Side-chain replacements in a minibinder against an NAD(P)H-dependent oxidoreductase

The target is an NAD(P)H-dependent oxidoreductase from an Acidimicrobiia bacterium, with the sequence: MKILGISGSLRSDSFNTAALRVAADVAPDGVTVEVHPLNDIPLYNFDVEEEVGFPEPVAVLRQAMADADGLLIASPEYNYSMTGALKNAIDWASRGGSDSPLKFIPTAMLGVGGRFGTLRAQLHLREVMLHAQARVVDDIQVYIPRSDAEFDDDRKVTSERYVHQIERLVAALAELINHG

The starting design is a minibinder of 93 residues, with the sequence: DEEERRRRRLLIIIALILRFLEFVDENDFDDDEEADEIFDDFLEFLDAMNEFMDNGEGVTLRVRYNGNEFIIRFEGDDVDFPELAERFLEALR

Predicted complex (target, then binder):
């Protein structure tokens, strides 16, 4: 079982990218989490799509999503919302109507940062993924305020409370994948 | 049917988060310690709701705030989650 990890942060030392690595560490046997970076994804432009279809980095991302059994999205919060990079990647992935790899894909989300652990970013992301017709895990919410958690030198959360919540989230995503 | 139930729960969660954010704005919780406590209490409310919706058995949430304890029960067949959330938030004032 393969989960594709998507971090909304482009920087190398991101707490949100590190949270996906924690998810990989605590994943059940037979479940892998592989992070796909968004650094090379160009801004969505309808003229580009009309002329050339999907630029190579976009096509690679869309194929990685199509090959995955589910998505795990770690969203930082800037200006009460998800990052422009994350929304842009979703915009590209949503193209193609019924051929969109977002349609019916099992999806979970988490976030590290802000006063409420990216609550507003995830609120907006839930609306976006609902429209994309992704199958969002709905019985576990993971919000990690930076001030409330402990981290190691690699930015991985070490607080038992949050590590356990990530573990439960990955298990719930795996269960959703197995149900169909 | 199961996908319809999942969509319904997601919409309820969205509505509750929106109400929580409105509550925070209305009460000007700029103190980090107070905001952290209120947020933790709200997350406990969501966990109790999710447990009730998953299992169908009654769930009792006990919340301590400002030296007071109050109780919210999730029970029965026709729970009005927005109404329970409103009562929960008012108890935090």

The site on the target combines a helical stretch, including L119, L123, R126 and L130, with loops carrying R115, F116 and residues R135 to Q141, and with the strand residue Y143. The binder meets this mixed nonpolar and charged surface with its first two helices. Throughout, residues numbered above 100 belong to the target and all others to the binder. The structures and binding changes described here are predictions of a computational model, not experimental observations. Each mutant is compared with the parent sequence, meaning the best design up to that point.

The first mutant, E3D, shortens a glutamate in the binder's first helix that lies against target R135 and forms a salt bridge with it. Predicted affinity is essentially unchanged, and E3 is retained. The aspartate loses the packing but keeps the salt bridge, which suggests that side-chain length matters little here.

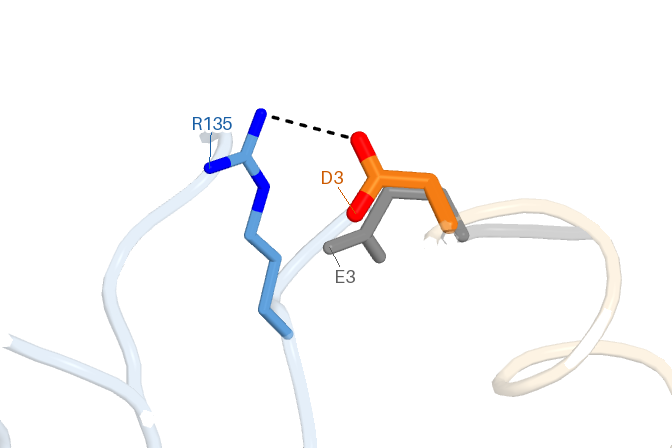
E3D beside target R135, with the old side chain in gray, the new one in orange and the target's residues in blue. Here and below, any dashes link polar atoms that lie close in one sampled model; the text follows the consensus of the predictions, so the two can differ.

D40A removes a carboxylate in the second helix that pairs with target R161. The replacement is predicted to leave binding about the same and is not adopted. Alanine makes no persistent target contact, while binder R6 gains a salt bridge with D138. Either the original pair contributes little or the new one offsets its loss.

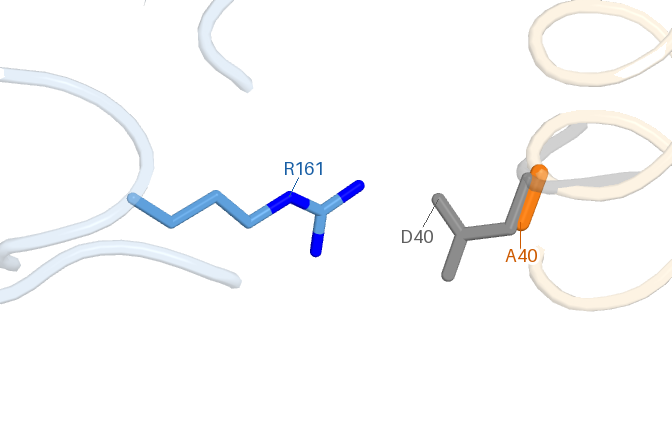
D40A shown with target R161.

In a binder loop, D31Y puts an aromatic ring in place of an aspartate that only grazes target R115. The predicted stability of the complex hardly changes, so D31 stays. Tyrosine remains just as peripheral, and new contacts nearby, a backbone hydrogen bond from D30 to R115 and packing of A35 against F116, bring no evident benefit.

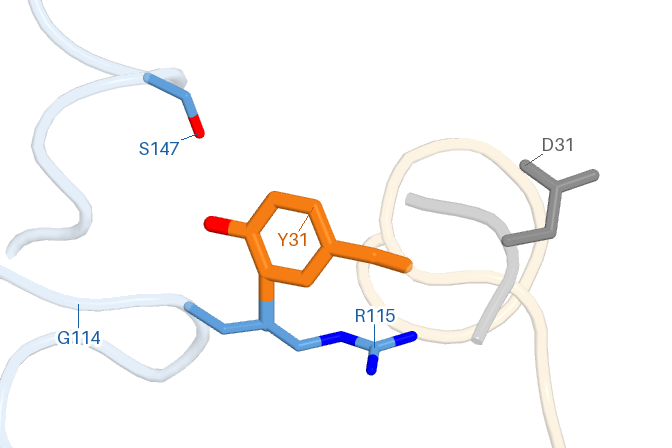
D31Y shown with target G114, R115 and S147.

N50D alters an asparagine in the second helix that rests against target D139 and hydrogen bonds to its backbone and to Q141. Predicted affinity decreases, and the mutant is set aside. Aspartate preserves the packing and the bond to Q141 but loses the backbone bond. It lacks the amide's hydrogen bond donor, and its negative charge is probably unwelcome beside D139.

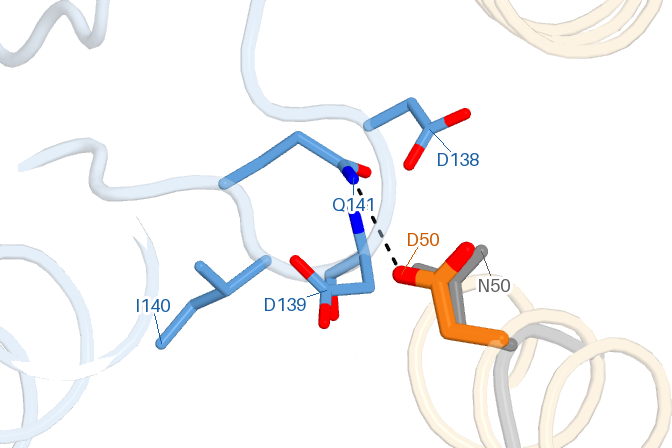
N50D shown with target D138, D139, I140 and Q141.

L46K introduces a charge into the second helix, at a leucine in marginal contact with target Q141. It is predicted to impair binding severely, and L46 is kept. The model cannot place this mutant on the target with confidence, so there are no contacts to interpret. One possibility is that lysine is costly to accommodate among the surrounding nonpolar side chains.

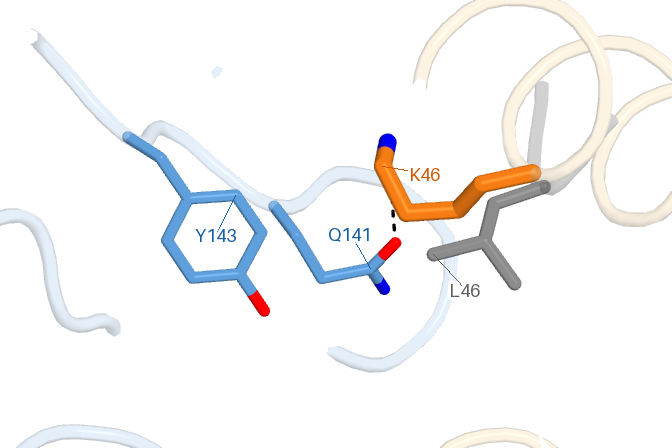
L46K shown with target Q141 and Y143.

I71V trims a residue in the binder's second strand that has no lasting contact with the target. The effect on predicted binding is negligible, and the parent sequence stands. Valine also stays clear of the interface, and the fold seems to tolerate the smaller branched side chain.

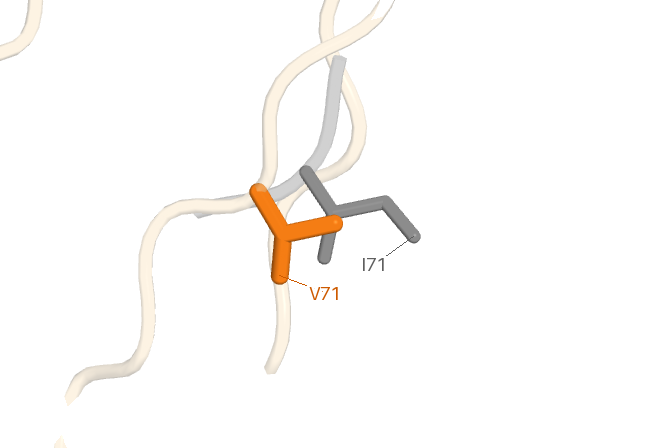
I71V, with no target residue near enough to be drawn.

I17S places a small polar residue in the first helix, where isoleucine packs against target L119 and L123. This replacement is predicted to improve binding and enters the parent sequence. Serine only brushes L119, L123 and Y143. Elsewhere, R6 gains a salt bridge with D138, L10 reaches D138 and I13 meets R126, although F39 loses contact with L119. Removing bulk may let the helix settle more favorably along the site.

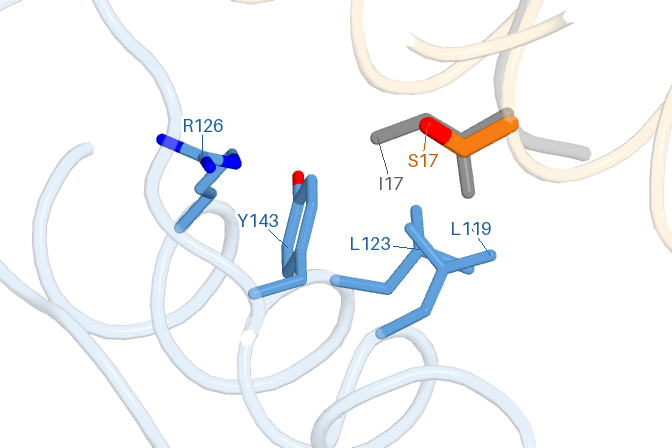
I17S shown with target L119, L123, R126 and Y143.

L46K is next made in the parent sequence carrying S17, again replacing the leucine at the edge of target Q141. It is predicted to destabilize the complex and is discarded. Lysine now lies against Q141 and Y143, and F42 reaches L119, but the packing of E3 on R135 and of R7 on L130 is lost, along with the salt bridge from D40 to R161. Both backgrounds are consistent with a preference for a nonpolar residue here.

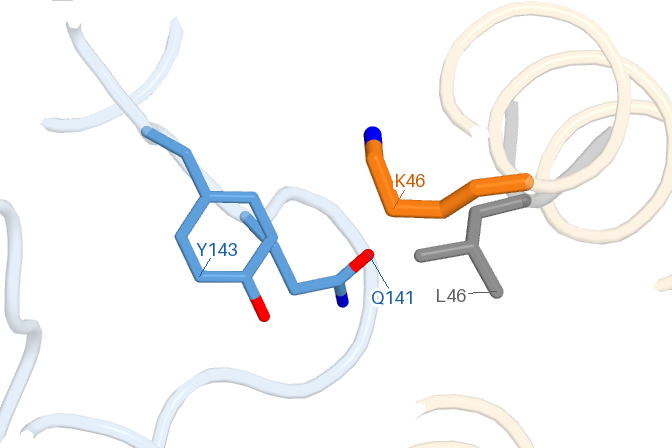
L46K in the S17 background, shown with target Q141 and Y143.

R7L exchanges an arginine that leans on target L130 for a purely hydrophobic side chain. Predicted affinity decreases, so R7 remains. Leucine still touches L130, but packing is lost between E3 and R135, I13 and R126, and I14 and E127. The shorter, branched residue may shift the first helix at the expense of contacts along its length.

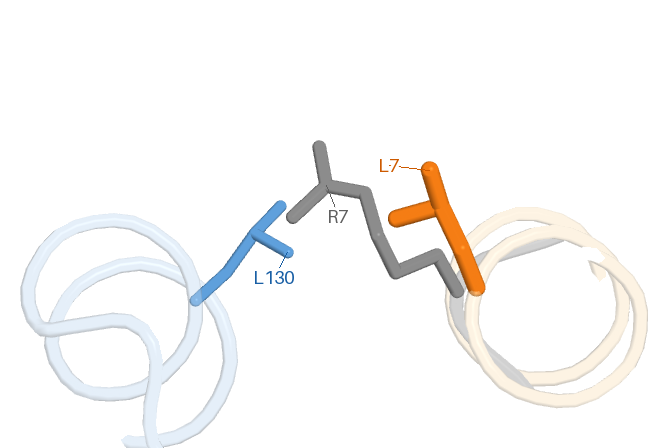
R7L shown with target L130.

N50D is also made in the S17 background, replacing the amide that hydrogen bonds to target Q141 and the backbone of D139. Here it is predicted to destabilize the complex greatly, and N50 is again retained. No reliable binding geometry emerges. The result agrees with the earlier inference that this acidic loop favors a neutral hydrogen bond donor over another carboxylate.

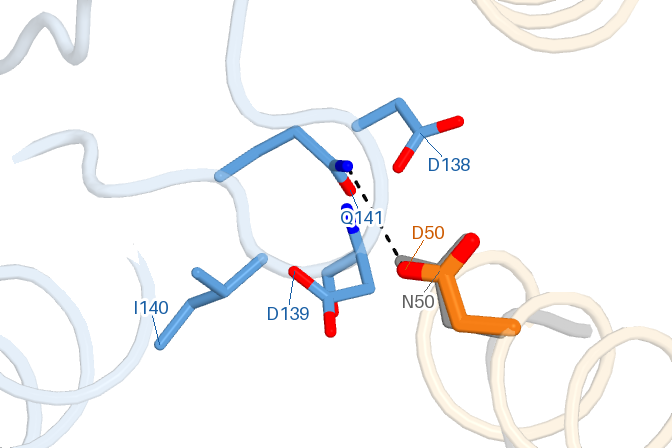
N50D in the S17 background, shown with target D138, D139, I140 and Q141.

L21F enlarges a leucine of the first helix that nestles among target F116, L119 and R120. Predicted affinity decreases sharply, and the replacement is rejected. The mutant's placement on the target is uncertain, so any explanation is tentative, but a rigid aromatic ring may not fit the space that leucine fills.

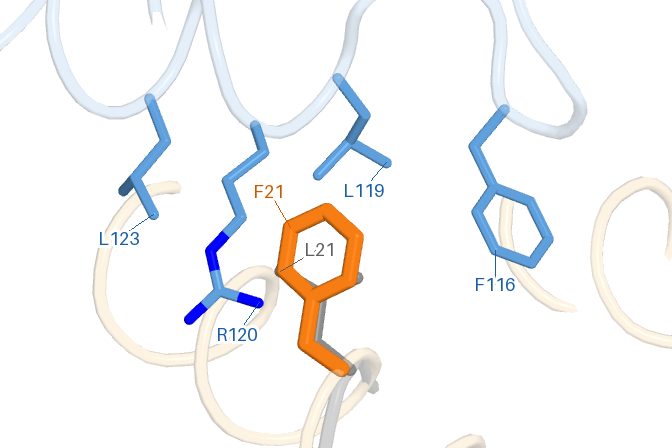
L21F shown with target F116, L119, R120 and L123.

R6K conserves the charge of an arginine that packs against target R135 and D138, forming a salt bridge with the aspartate despite the like charge of R135. The replacement is predicted to impair binding and is not kept. Lysine maintains the salt bridge and touches L176, and I13 gains contact with D138, but L10 parts from L130. Positive charge alone appears insufficient, and the broad guanidinium group may fit this loop better.

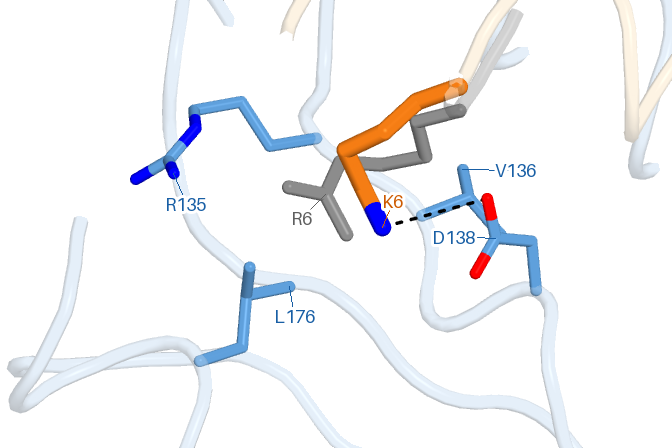
R6K shown with target R135, V136, D138 and L176.

S17Y puts a large aromatic residue where serine lightly contacts target L119, L123 and Y143. A large decrease in predicted affinity follows, and serine stays. The model finds no convincing arrangement of the complex. Since serine is favored over both isoleucine and tyrosine, limited room is the simplest interpretation.

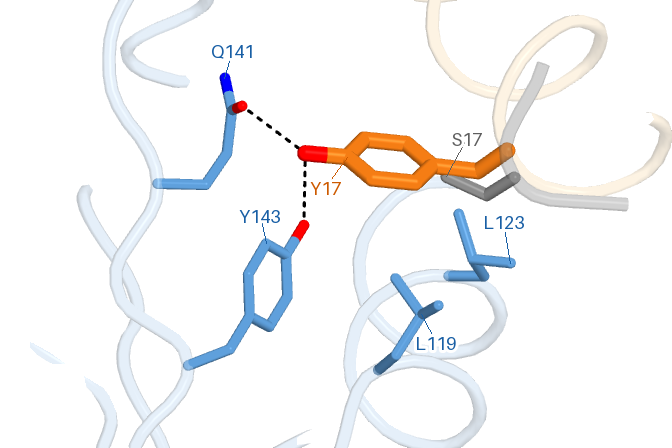
S17Y shown with target L119, L123, Q141 and Y143.

F39V removes a ring in the second helix that sits against target F116 and Y143. The mutant is predicted to destabilize the complex markedly and is dropped. Its bound position cannot be assigned with confidence. Valine is probably too short to span these aromatic residues, and its branching is also less suited to a helix.

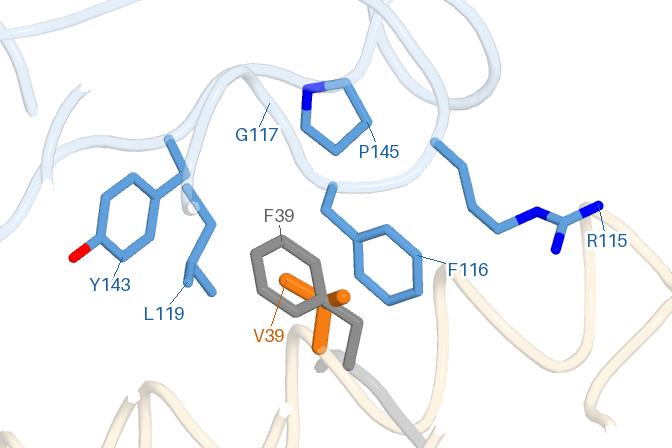
F39V shown with target residues including F116, L119, Y143 and P145.

R9H replaces an arginine in the first helix that lies along target D138 and forms a salt bridge with it. Predicted affinity increases, and H9 joins S17 in the parent sequence. Histidine keeps the packing and hydrogen bonds to D138, while I14 loses contact with L123. A compact hydrogen bonding ring may serve better than a flexible cation in a segment already rich in arginine.

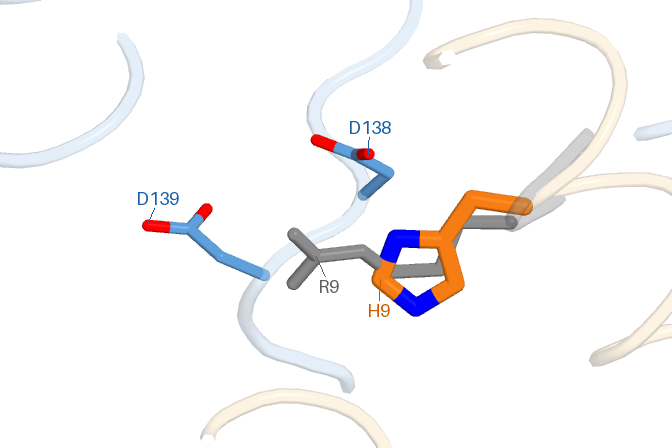
R9H shown with target D138 and D139.

R6Y substitutes an uncharged ring for the arginine that pairs with target D138 close to R135. It is predicted to impair binding strongly, and R6 is preserved. Tyrosine hydrogen bonds to the backbone of A134 and V136 and packs against R135 and V136, but gives up D138. Packing of E3 on R135, L10 on L130 and S17 on L119 also disappears. As with lysine, the new local contacts seem to come at the cost of the helix's overall fit.

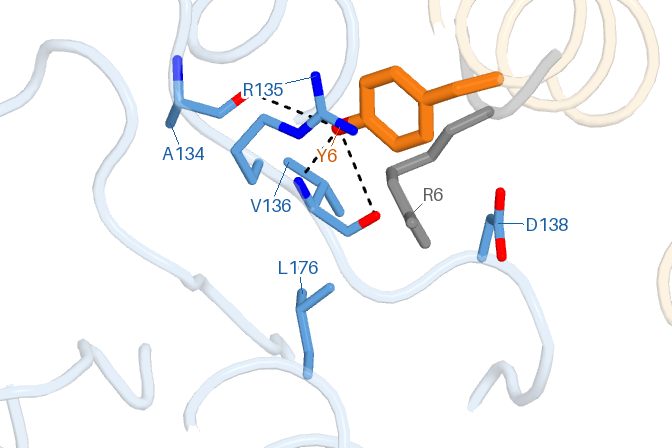
R6Y shown with target A134, R135, V136, D138 and L176.

L10N introduces an amide of similar size in place of a leucine that contacts target L130, V136 and D138. The replacement is predicted to stabilize the complex and is carried forward. Asparagine packs against R126, L130 and V136 and hydrogen bonds to R126 and the backbone of V136. It probably benefits from satisfying polar groups that leucine could only cover.

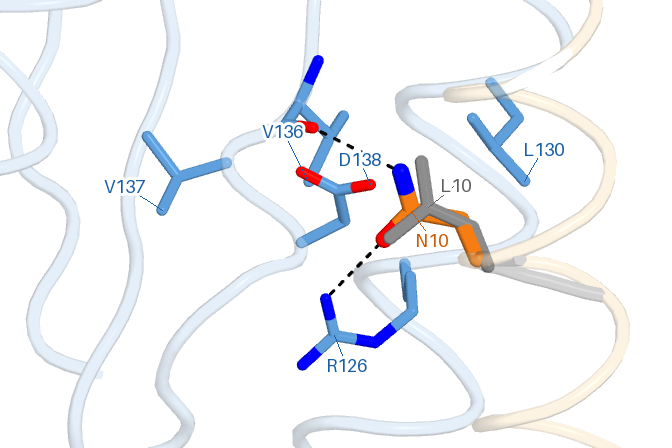
L10N shown with target R126, L130, V136, V137 and D138.

The best design overall is I17S/R9H/L10N, which has a confidently modelled interface and is predicted to bind far better than the starting design. Its sequence is: DEEERRRRHNLIIIALSLRFLEFVDENDFDDDEEADEIFDDFLEFLDAMNEFMDNGEGVTLRVRYNGNEFIIRFEGDDVDFPELAERFLEALR

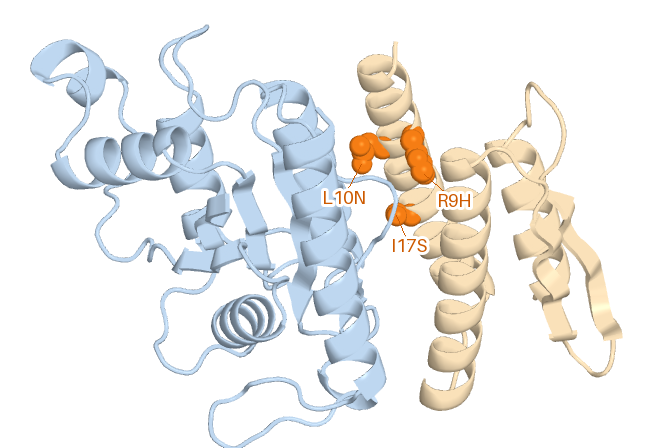
The whole final complex, with the target in pale blue, the binder in pale orange and the side chains of I17S/R9H/L10N as orange spheres.

Taken together, the predictions favor a first helix that offers compact hydrogen bonding residues to the target's polar groups: histidine at position 9 for D138, and asparagine at position 10 for R126 and the backbone of V136. Arginine is preferred to the alternatives tried at positions 6 and 7, and position 17, opposite target L119 and L123, is best kept small. The hydrophobic surface around target F116 and Y143 favors leucine at position 21 and phenylalanine at position 39. Further along the second helix, leucine suits position 46, and a neutral amide at position 50 suits target D139 and Q141.

The replacements tried at binder positions 3, 31, 40 and 71 make little predicted difference. The predictions argue against aromatic rings at positions 6, 17 and 21, lysine at 6 or 46, leucine at 7, a small branched residue at 39 and a negative charge at 50. Against this target, they favor side chains that match the local space and polarity while leaving the rest of the interface well seated.